# Side-chain changes in a nanobody modelled against a Flavobacteriales glyoxalase

Target, a glyoxalase from Flavobacteriales, possibly a single domain: MTSKIELRENLNIEISESVTAEELFQNTVLRPVIKLQNDVFMTHFFHYLNNMKINWESFSSEKRNTFIENSFQKDNILKNTYIGMVIGMMDAEELQIYYKENKMFNKRIINMITERLKSQIVK

Starting nanobody (VHH): QLQLVESGGGLVQAGGSMRLSCAASGSISPKLMGWHRQAPGKQRELVAAIARGGTYYDDSVKGRFTISRDNTKNTVYLQMNSLKVEDTAVYYCARLVVDGSKIYAYWGQGTQVTVSS

Co-folded model of the target and the binder:
């Protein structure tokens, strides 16, 4: 534990940056976790398609894109499952940062996952 | 207080390379660590940051600079390649703390990097 004297002596100086705290967290935590979890994301999504009886092979690229976007926008169970797969890879300090802005971070997580899936399975 | 001591700065010709080191007085894992720089008359700016699993780079240094760390030596590095005169600045090692939407920094003393044409 950092001593209280050390914290006071440093003055906890807030810094002015060209990058926001949210962007920094996205690049140093969210992006690497999402990359790490790629195979898990792909496996789960194909299981999701099978459970919904989706004939993926018959979808055009446009229909595949729209389906992925709509699924992550409208299916709360799907969203929360994927969010869980991301935040479950965080340590406690990272998770505390996440919870202070979790509504905003959830939007970023879902957007990054949606784009990642589209780039890999919309062909 | 985590104490940070930068070294490795100096004079280098444009196009050259340099590696900065930041020795920490204690464990740096899994702390968010960064390198900032401050040119004369300018605000201090974040150049690169490293967390447990990921990195961040300012657009002006992407592809030229690499941040890394050795947790067994409690040391953070900044490898700077293809240096430009615009990279001339005092470089500061920092421990970064994110609290909500705010970033706080605990600074080292800095090391001068001068890039000559």
């Amino acid at each position: 534990m950092t001593s209280k004297i050390e914290l006071r002596e440093n003055l906890n100086i807030e810094i002015s940056e060209s990058v926001t705290a949210e962007e920094l967290f996205q690049n140093t935590v969210l992006r690497p976790v999402i990359k790490l979890q790629n195979d898990v994301f792909m496996t789960h999504f194909f299981h999701y398609l099978n459970n919904m009886k989706i004939n993926w092979e018959s979808f055009s690229s446009e229909k595949r894109n729209t389906f992925i976007e709509n699924s992550f926008q409208k299916d709360n169970i799907l969203k929360n499952t994927y969010i869980g797969m991301v935040i479950g890879m965080m340590d406690a300090e990272e998770l505390q940062i996440y919870y202070k802005e979790n509504k905003m971070f959830n939007k970023r997580i879902i957007n990054m996952i949606t784009e990642r899936l589209k780039s890999q399975i919309v062909k | 207080q985590l104490q940070l001591v930068e070294s490795g700065g100096g004079l280098v010709q444009a196009g050259g390379s340099m590696r900065l080191s930041c020795a920490a007085s204690g464990s740096i894992s899994p702390k968010l660590m960064g390198w900032h720089r401050q040119a004369p008359g300018k605000q201090r700016e974040l150049v690169a940051a490293i967390a447990r699993g990921g990195t961040y780079y300012d657009d002006s240094v992407k592809g030229r600079f690499t941040i890394s760390r050795d947790n067994t030596k409690n040391t953070v590095y900044l490898q700077m390649n293809s240096l430009k005169v615009e990279d001339t600045a005092v470089y500061y090692c920092a421990r970064l703390v994110v609290d909500g939407s705010k970033i706080y920094a605990y600074w080292g003393q800095g090391t001068q990097v001068t890039v000559s044409s």

The site combines helices with loops. In the starting complex, the binder's CDR3 runs along target loop residues N12 to I15 and reaches helical I97 and K100. CDR2 meets target L24, T28 and the acidic pair D91 and E94. Numbering is sequential along each chain and follows no antibody scheme.

All structures and effects on binding are computed, and none has been tested experimentally. Each variant is made from the running best and compared with it.

## A105→I

In CDR3, A105 forms a backbone hydrogen bond with target I13 and rests against I15. Isoleucine is predicted to be tolerated, without gain, and is not kept. The binder adopts a different pose, with I105 against target T20, A21 and L24, so this says little about the original position.

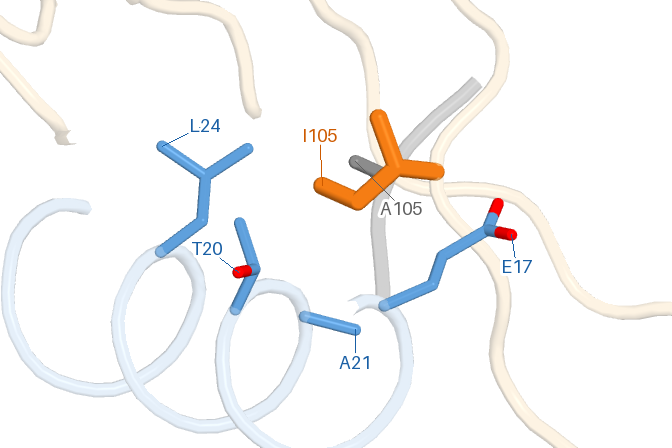
A105→I near target T20, A21 and L24, with the old binder laid onto the new pose (old side chain gray, new orange, target residues blue). Throughout, dashed lines are the polar contacts of just the one model drawn; the discussion ignores those that don't recur across predictions.

## Y106→W

Y106 of CDR3 touches and hydrogen-bonds to target N12. Predicted binding is about the same with tryptophan, and tyrosine stays. W106 meets target L7 and L11, while binder I103 loses its backbone bond to target I15. Gains and losses may cancel.

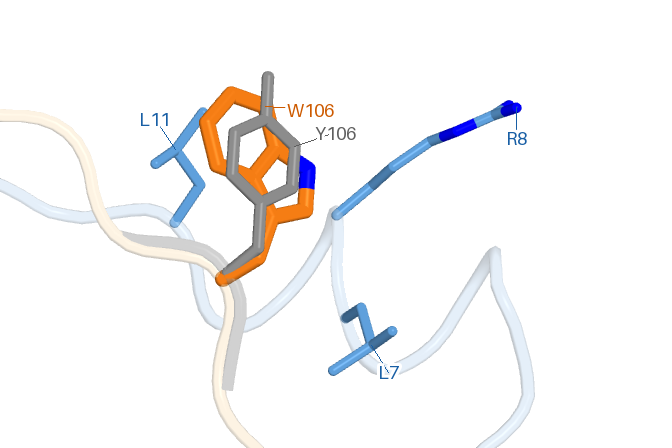
Y106→W near target L7, R8 and L11, with the old binder laid onto the new pose.

## A51→Y and G53→P

In CDR2, A51 sits against target T28, and G53 grazes T28 and P32. This variant is predicted to bind more weakly and is set aside. It cannot be placed reliably. Tyrosine may crowd the helix, or proline may distort the loop.

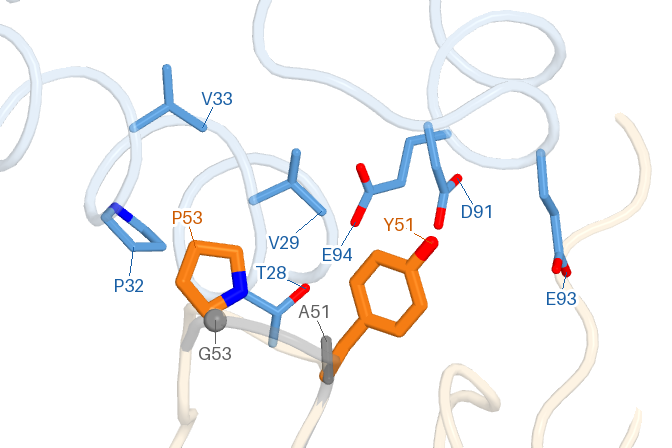
A51→Y and G53→P laid onto the earlier pose, near target T28, P32 and E94.

## A49→S

A49 of CDR2 only brushes target L24. The modelled interaction is essentially unchanged, so alanine remains. In a different pose, S49 hydrogen-bonds to target T28 and the backbone of N27. These bonds may merely repay the cost of taking a hydroxyl out of water.

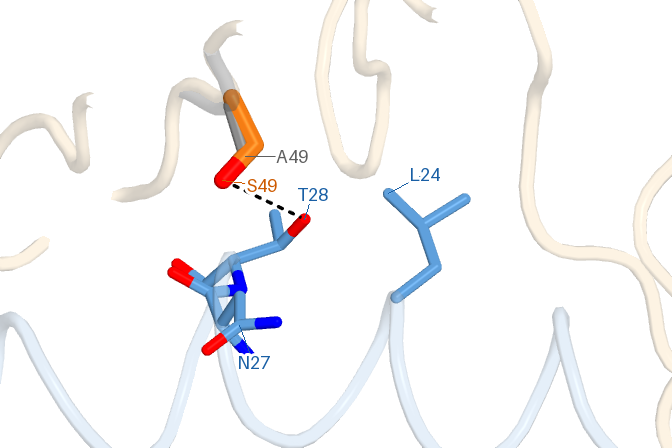
A49→S near target L24, N27 and T28, with the old binder laid onto the new pose.

## L32→D and I103→W

L32 of CDR1 contacts target L24. I103 of CDR3 lies against target I15 and A21, with a backbone bond to I15. The pair is predicted to be damaging and is dropped. No dependable pose emerges, but either a charge beside leucine or an oversized ring could disturb these nonpolar contacts.

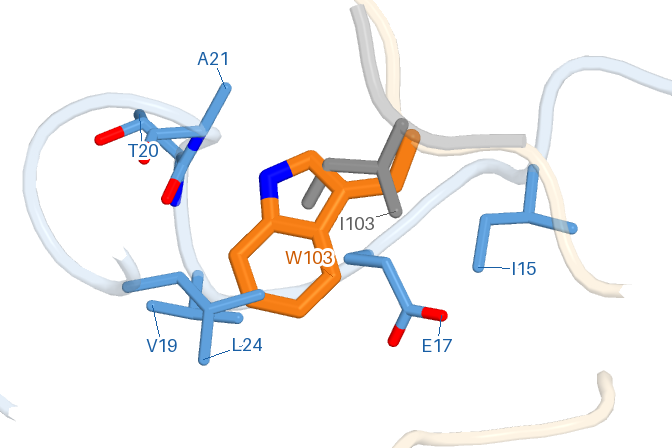
I103→W laid onto the earlier pose, near target I15, A21 and L24.

## S101→T

S101 of CDR3 makes marginal contact with target A21, E22 and E101. Threonine leaves predicted binding much as it was and is not retained. T101 leans on target E22, while binder Y104 loses target N12. An extra methyl group seems to offer little here.

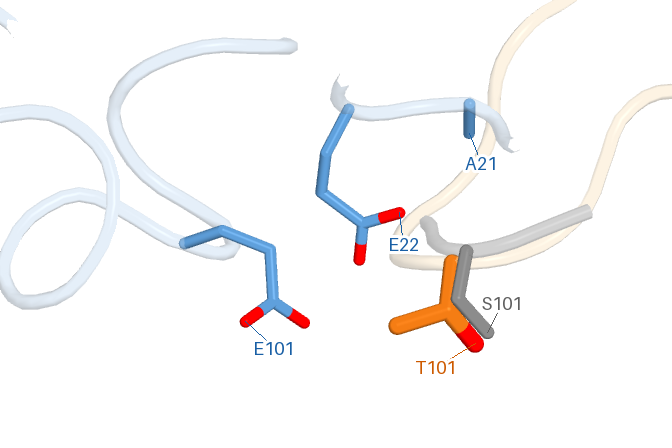
S101→T near target A21, E22 and E101.

## Y104→L and A105→D

In CDR3, Y104 covers target N12, I13 and E14, while A105 bonds to the I13 backbone and touches I15. The modelled interaction gets weaker, and neither change is kept. The pose is uncertain. Loss of the ring, or a new charge near target I15 and E14, could be responsible.

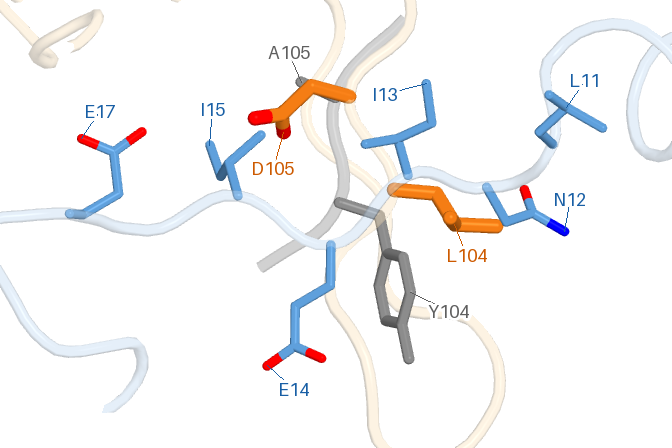
Y104→L and A105→D laid onto the earlier pose, near target N12 to I15.

## V98→I

V98 of CDR3 contacts target I97. With isoleucine the nanobody is predicted to bind more tightly, and this becomes the running best. I98 keeps target I97 and also reaches L24 and F25. The added carbon probably fills a hydrophobic space between helices, outweighing the loss of binder A105's backbone bond to target I13 and binder Y104's contact with target N12.

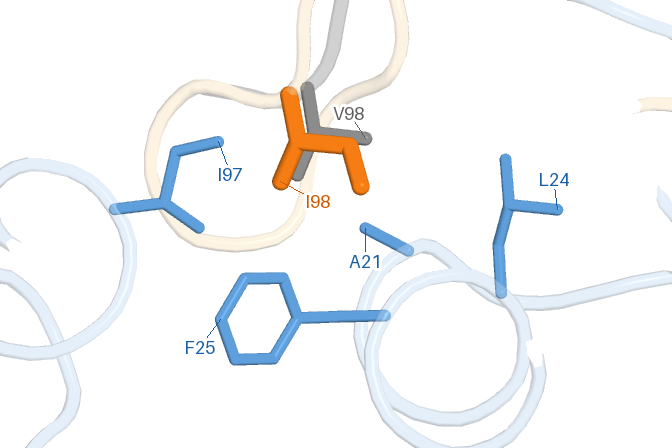
V98→I near target A21, L24, F25 and I97.

## K102→E and Y106→W

In the running best, CDR3's K102 skims target E14 and A21, and Y106 rests on target N10 and L11. Together the changes are predicted to be advantageous, and both are carried forward. E102 only grazes target I15 and A21, while W106 meets I13.

Elsewhere, framework H36 and L46 gain hydrogen bonds to target S16 and S18, while losses include binder R95's salt bridge to target E93. This variant alone cannot assign the gain to either change.

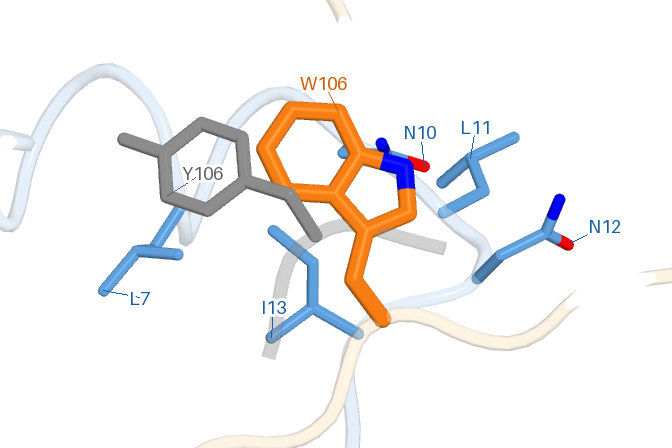
Y106→W near target N10, L11 and I13.

## R95→T and I103→N

In CDR3, R95 now has no consistent target partner. I103 bonds to the backbone of target S16 and nestles against V19, A21 and L24. The variant is predicted to bind far more weakly and is discarded. Its placement is unresolved. A polar amide plausibly suits that hydrophobic patch poorly, although removing R95 may also matter.

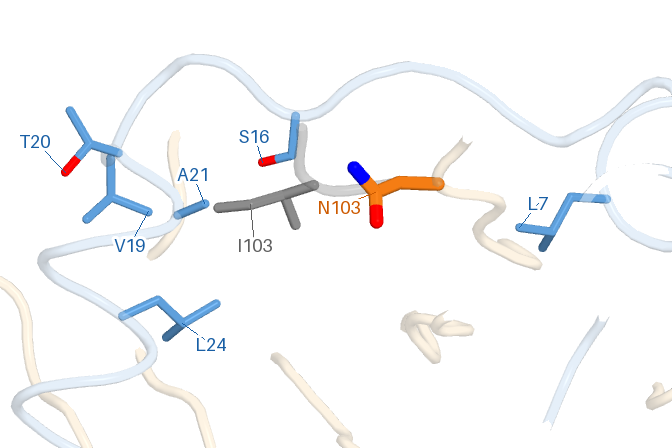
I103→N laid onto the earlier pose, near target S16, V19, A21 and L24.

## W106→Y

Binder W106 lies against target I13. Restoring tyrosine makes little difference to predicted binding, so tryptophan stays. Y106 touches target L7, N10 and I13, and binder R95 regains its salt bridge to target E93. Since either ring serves, K102→E probably supplied the earlier gain, though its sparse contacts do not explain how.

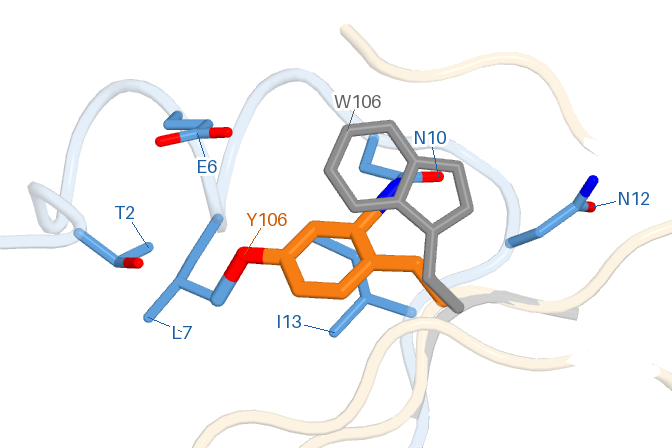
W106→Y near target L7, N10 and I13.

## R52→K and T55→L

In CDR2, R52 forms salt bridges with target D91 and E94 and a hydrogen bond to the M89 backbone. T55 scarcely reaches target N27 and T28. The pair is predicted to be tolerated but is not adopted. K52 keeps only the bridge to target D91, and L55 remains peripheral. A positive charge at 52 may be sufficient.

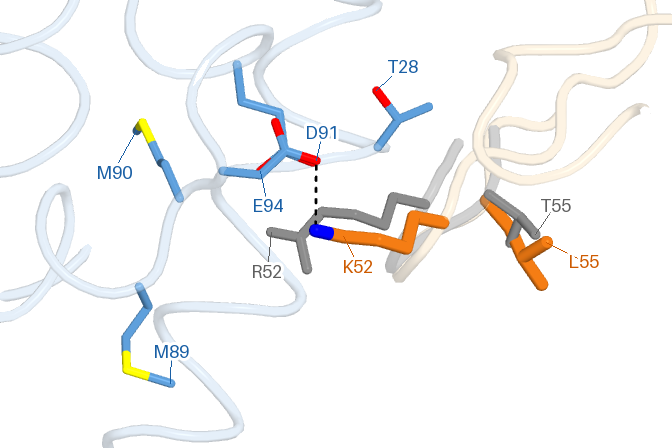
R52→K and T55→L near target T28, M89, D91 and E94.

## A51→N

The methyl group of binder A51 rests on target T28. Asparagine weakens the modelled interaction and is rejected. N51 nevertheless adds hydrogen bonds to target E94 and the T28 backbone, while framework W107 loses one to target E14. Together with the tyrosine-containing variant, this suggests that position 51 prefers a small side chain.

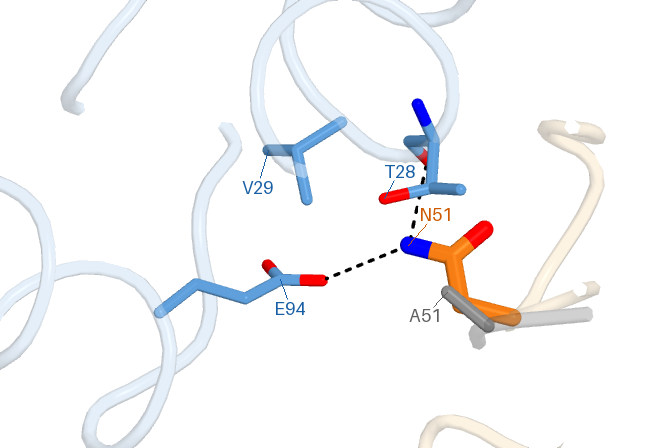
A51→N near target T28, V29 and E94.

## I98→V

Binder I98 spans target L24, F25 and I97. Returning to valine is predicted to be severely damaging, so isoleucine stays. V98 reaches only target I97, supporting the inference that contact with L24 and F25 is what makes the longer side chain valuable.

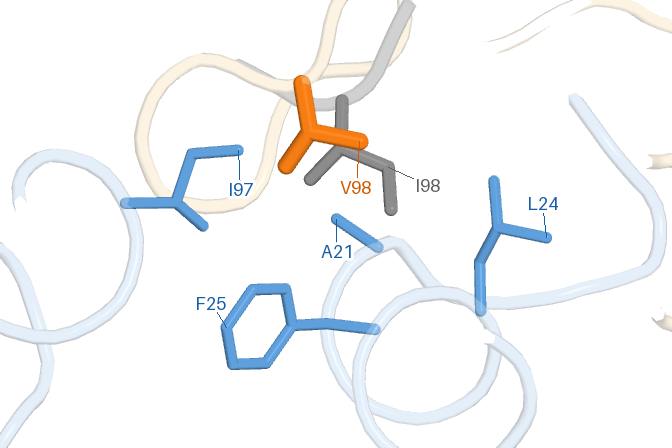
I98→V near target A21, L24, F25 and I97.

## G54→N and A105→Q

G54 of CDR2 and A105 of CDR3 form backbone hydrogen bonds with target T28 and E14, respectively. The modelled interaction gets much weaker, and both changes are dropped. No trustworthy pose is available. Either larger residue might disrupt a close approach between backbones.

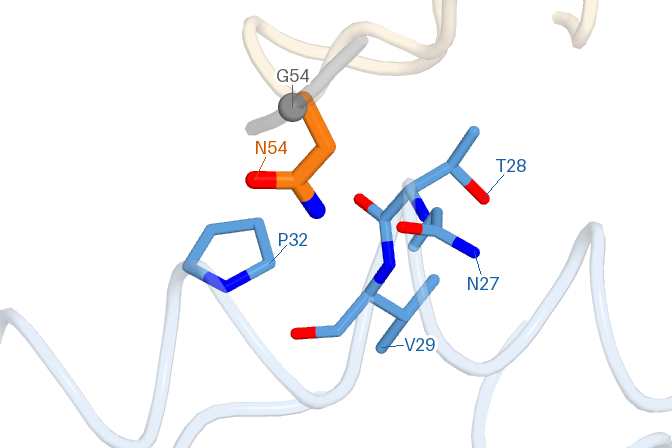
G54→N laid onto the earlier pose, near target N27, T28 and P32.

## G53→L

G53 of CDR2 lies just within reach of target T28 and P32. The leucine variant is predicted to bind more tightly and becomes the running best. L53 settles against target P32, probably burying nonpolar surface that glycine left uncovered. Unlike the proline tried alongside A51→Y, leucine does not lock the backbone.

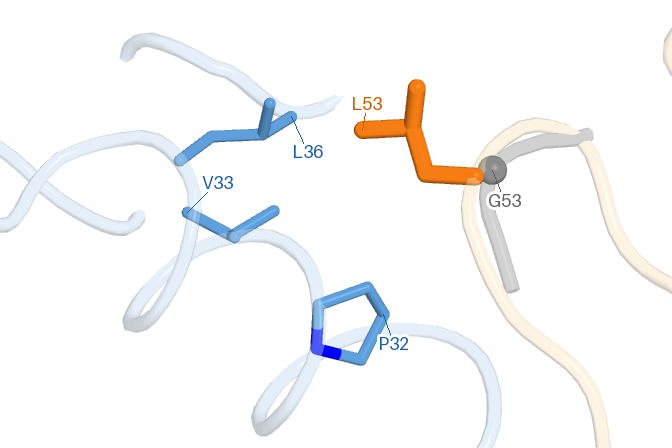
G53→L near target P32, V33 and L36.

## W106→Y in the L53 background

Binder W106 now only brushes target N12. Tyrosine is predicted to be neutral, and the running best is unchanged. Y106 contacts target I13, and the two aromatic residues again appear interchangeable.

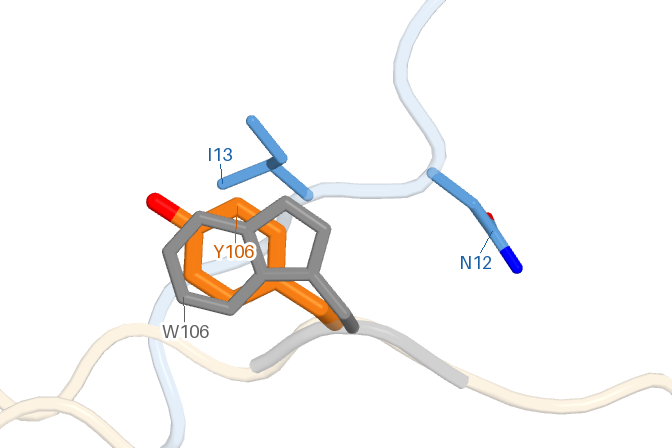
W106→Y near target N12 and I13.

## G54→H

Binder G54 pairs its backbone with that of target T28. With histidine, predicted binding is far weaker, so glycine is kept. H54 touches target P32, but the backbone bond disappears, and binder L53 and Y56 lose target P32 and V19. Glycine probably permits a loop shape or close fit that larger residues cannot match, which would also fit the G54→N variant.

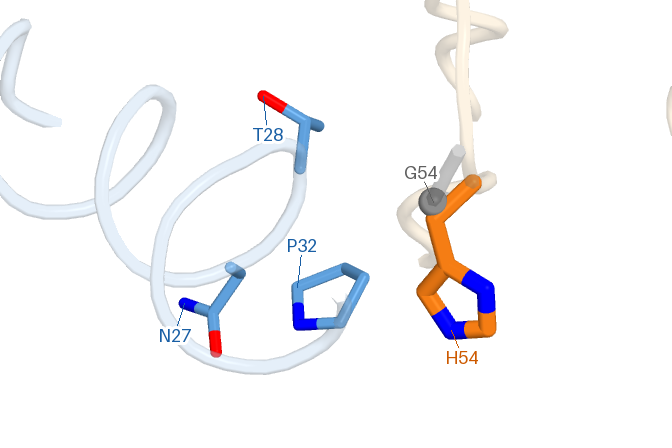
G54→H near target N27, T28 and P32.

## The final design and the target's preferences

The best design overall carries G53→L, V98→I, K102→E and Y106→W. It is predicted to bind far more tightly than the start, with moderate confidence in the modelled interface.

Final sequence: QLQLVESGGGLVQAGGSMRLSCAASGSISPKLMGWHRQAPGKQRELVAAIARLGTYYDDSVKGRFTISRDNTKNTVYLQMNSLKVEDTAVYYCARLVIDGSEIYAWWGQGTQVTVSS

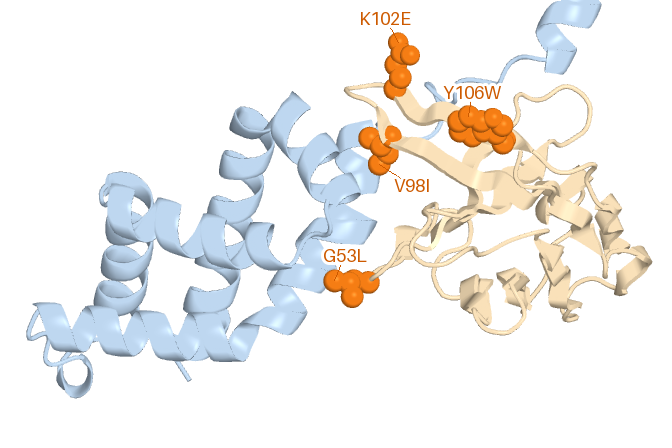
The final complex, with the target pale blue, the binder pale orange and side chains that differ from the start as orange spheres.

The predictions favor aliphatic side chains on the target's nonpolar patches: binder I98 against target L24, F25 and I97, binder L53 against target P32, and binder I103 against target V19, A21 and L24. Binder L32, L46 and Y56 also gather around target L24. Charges complement this core, with binder R52 facing target D91 and E94, binder R95 facing target E93, and binder D99 facing target K100.

In the binder, the predictions also favor a small residue at 51, glycine at 54 and probably glutamate at 102, while accepting lysine at 52 and either tyrosine or tryptophan at 106. They argue against shortening I98 or enlarging A51 or G54, even when new contacts result. On the less certain evidence of paired changes, they also disfavor aspartate at 32, polar or bulky replacements at 103, and aspartate or glutamine at 105.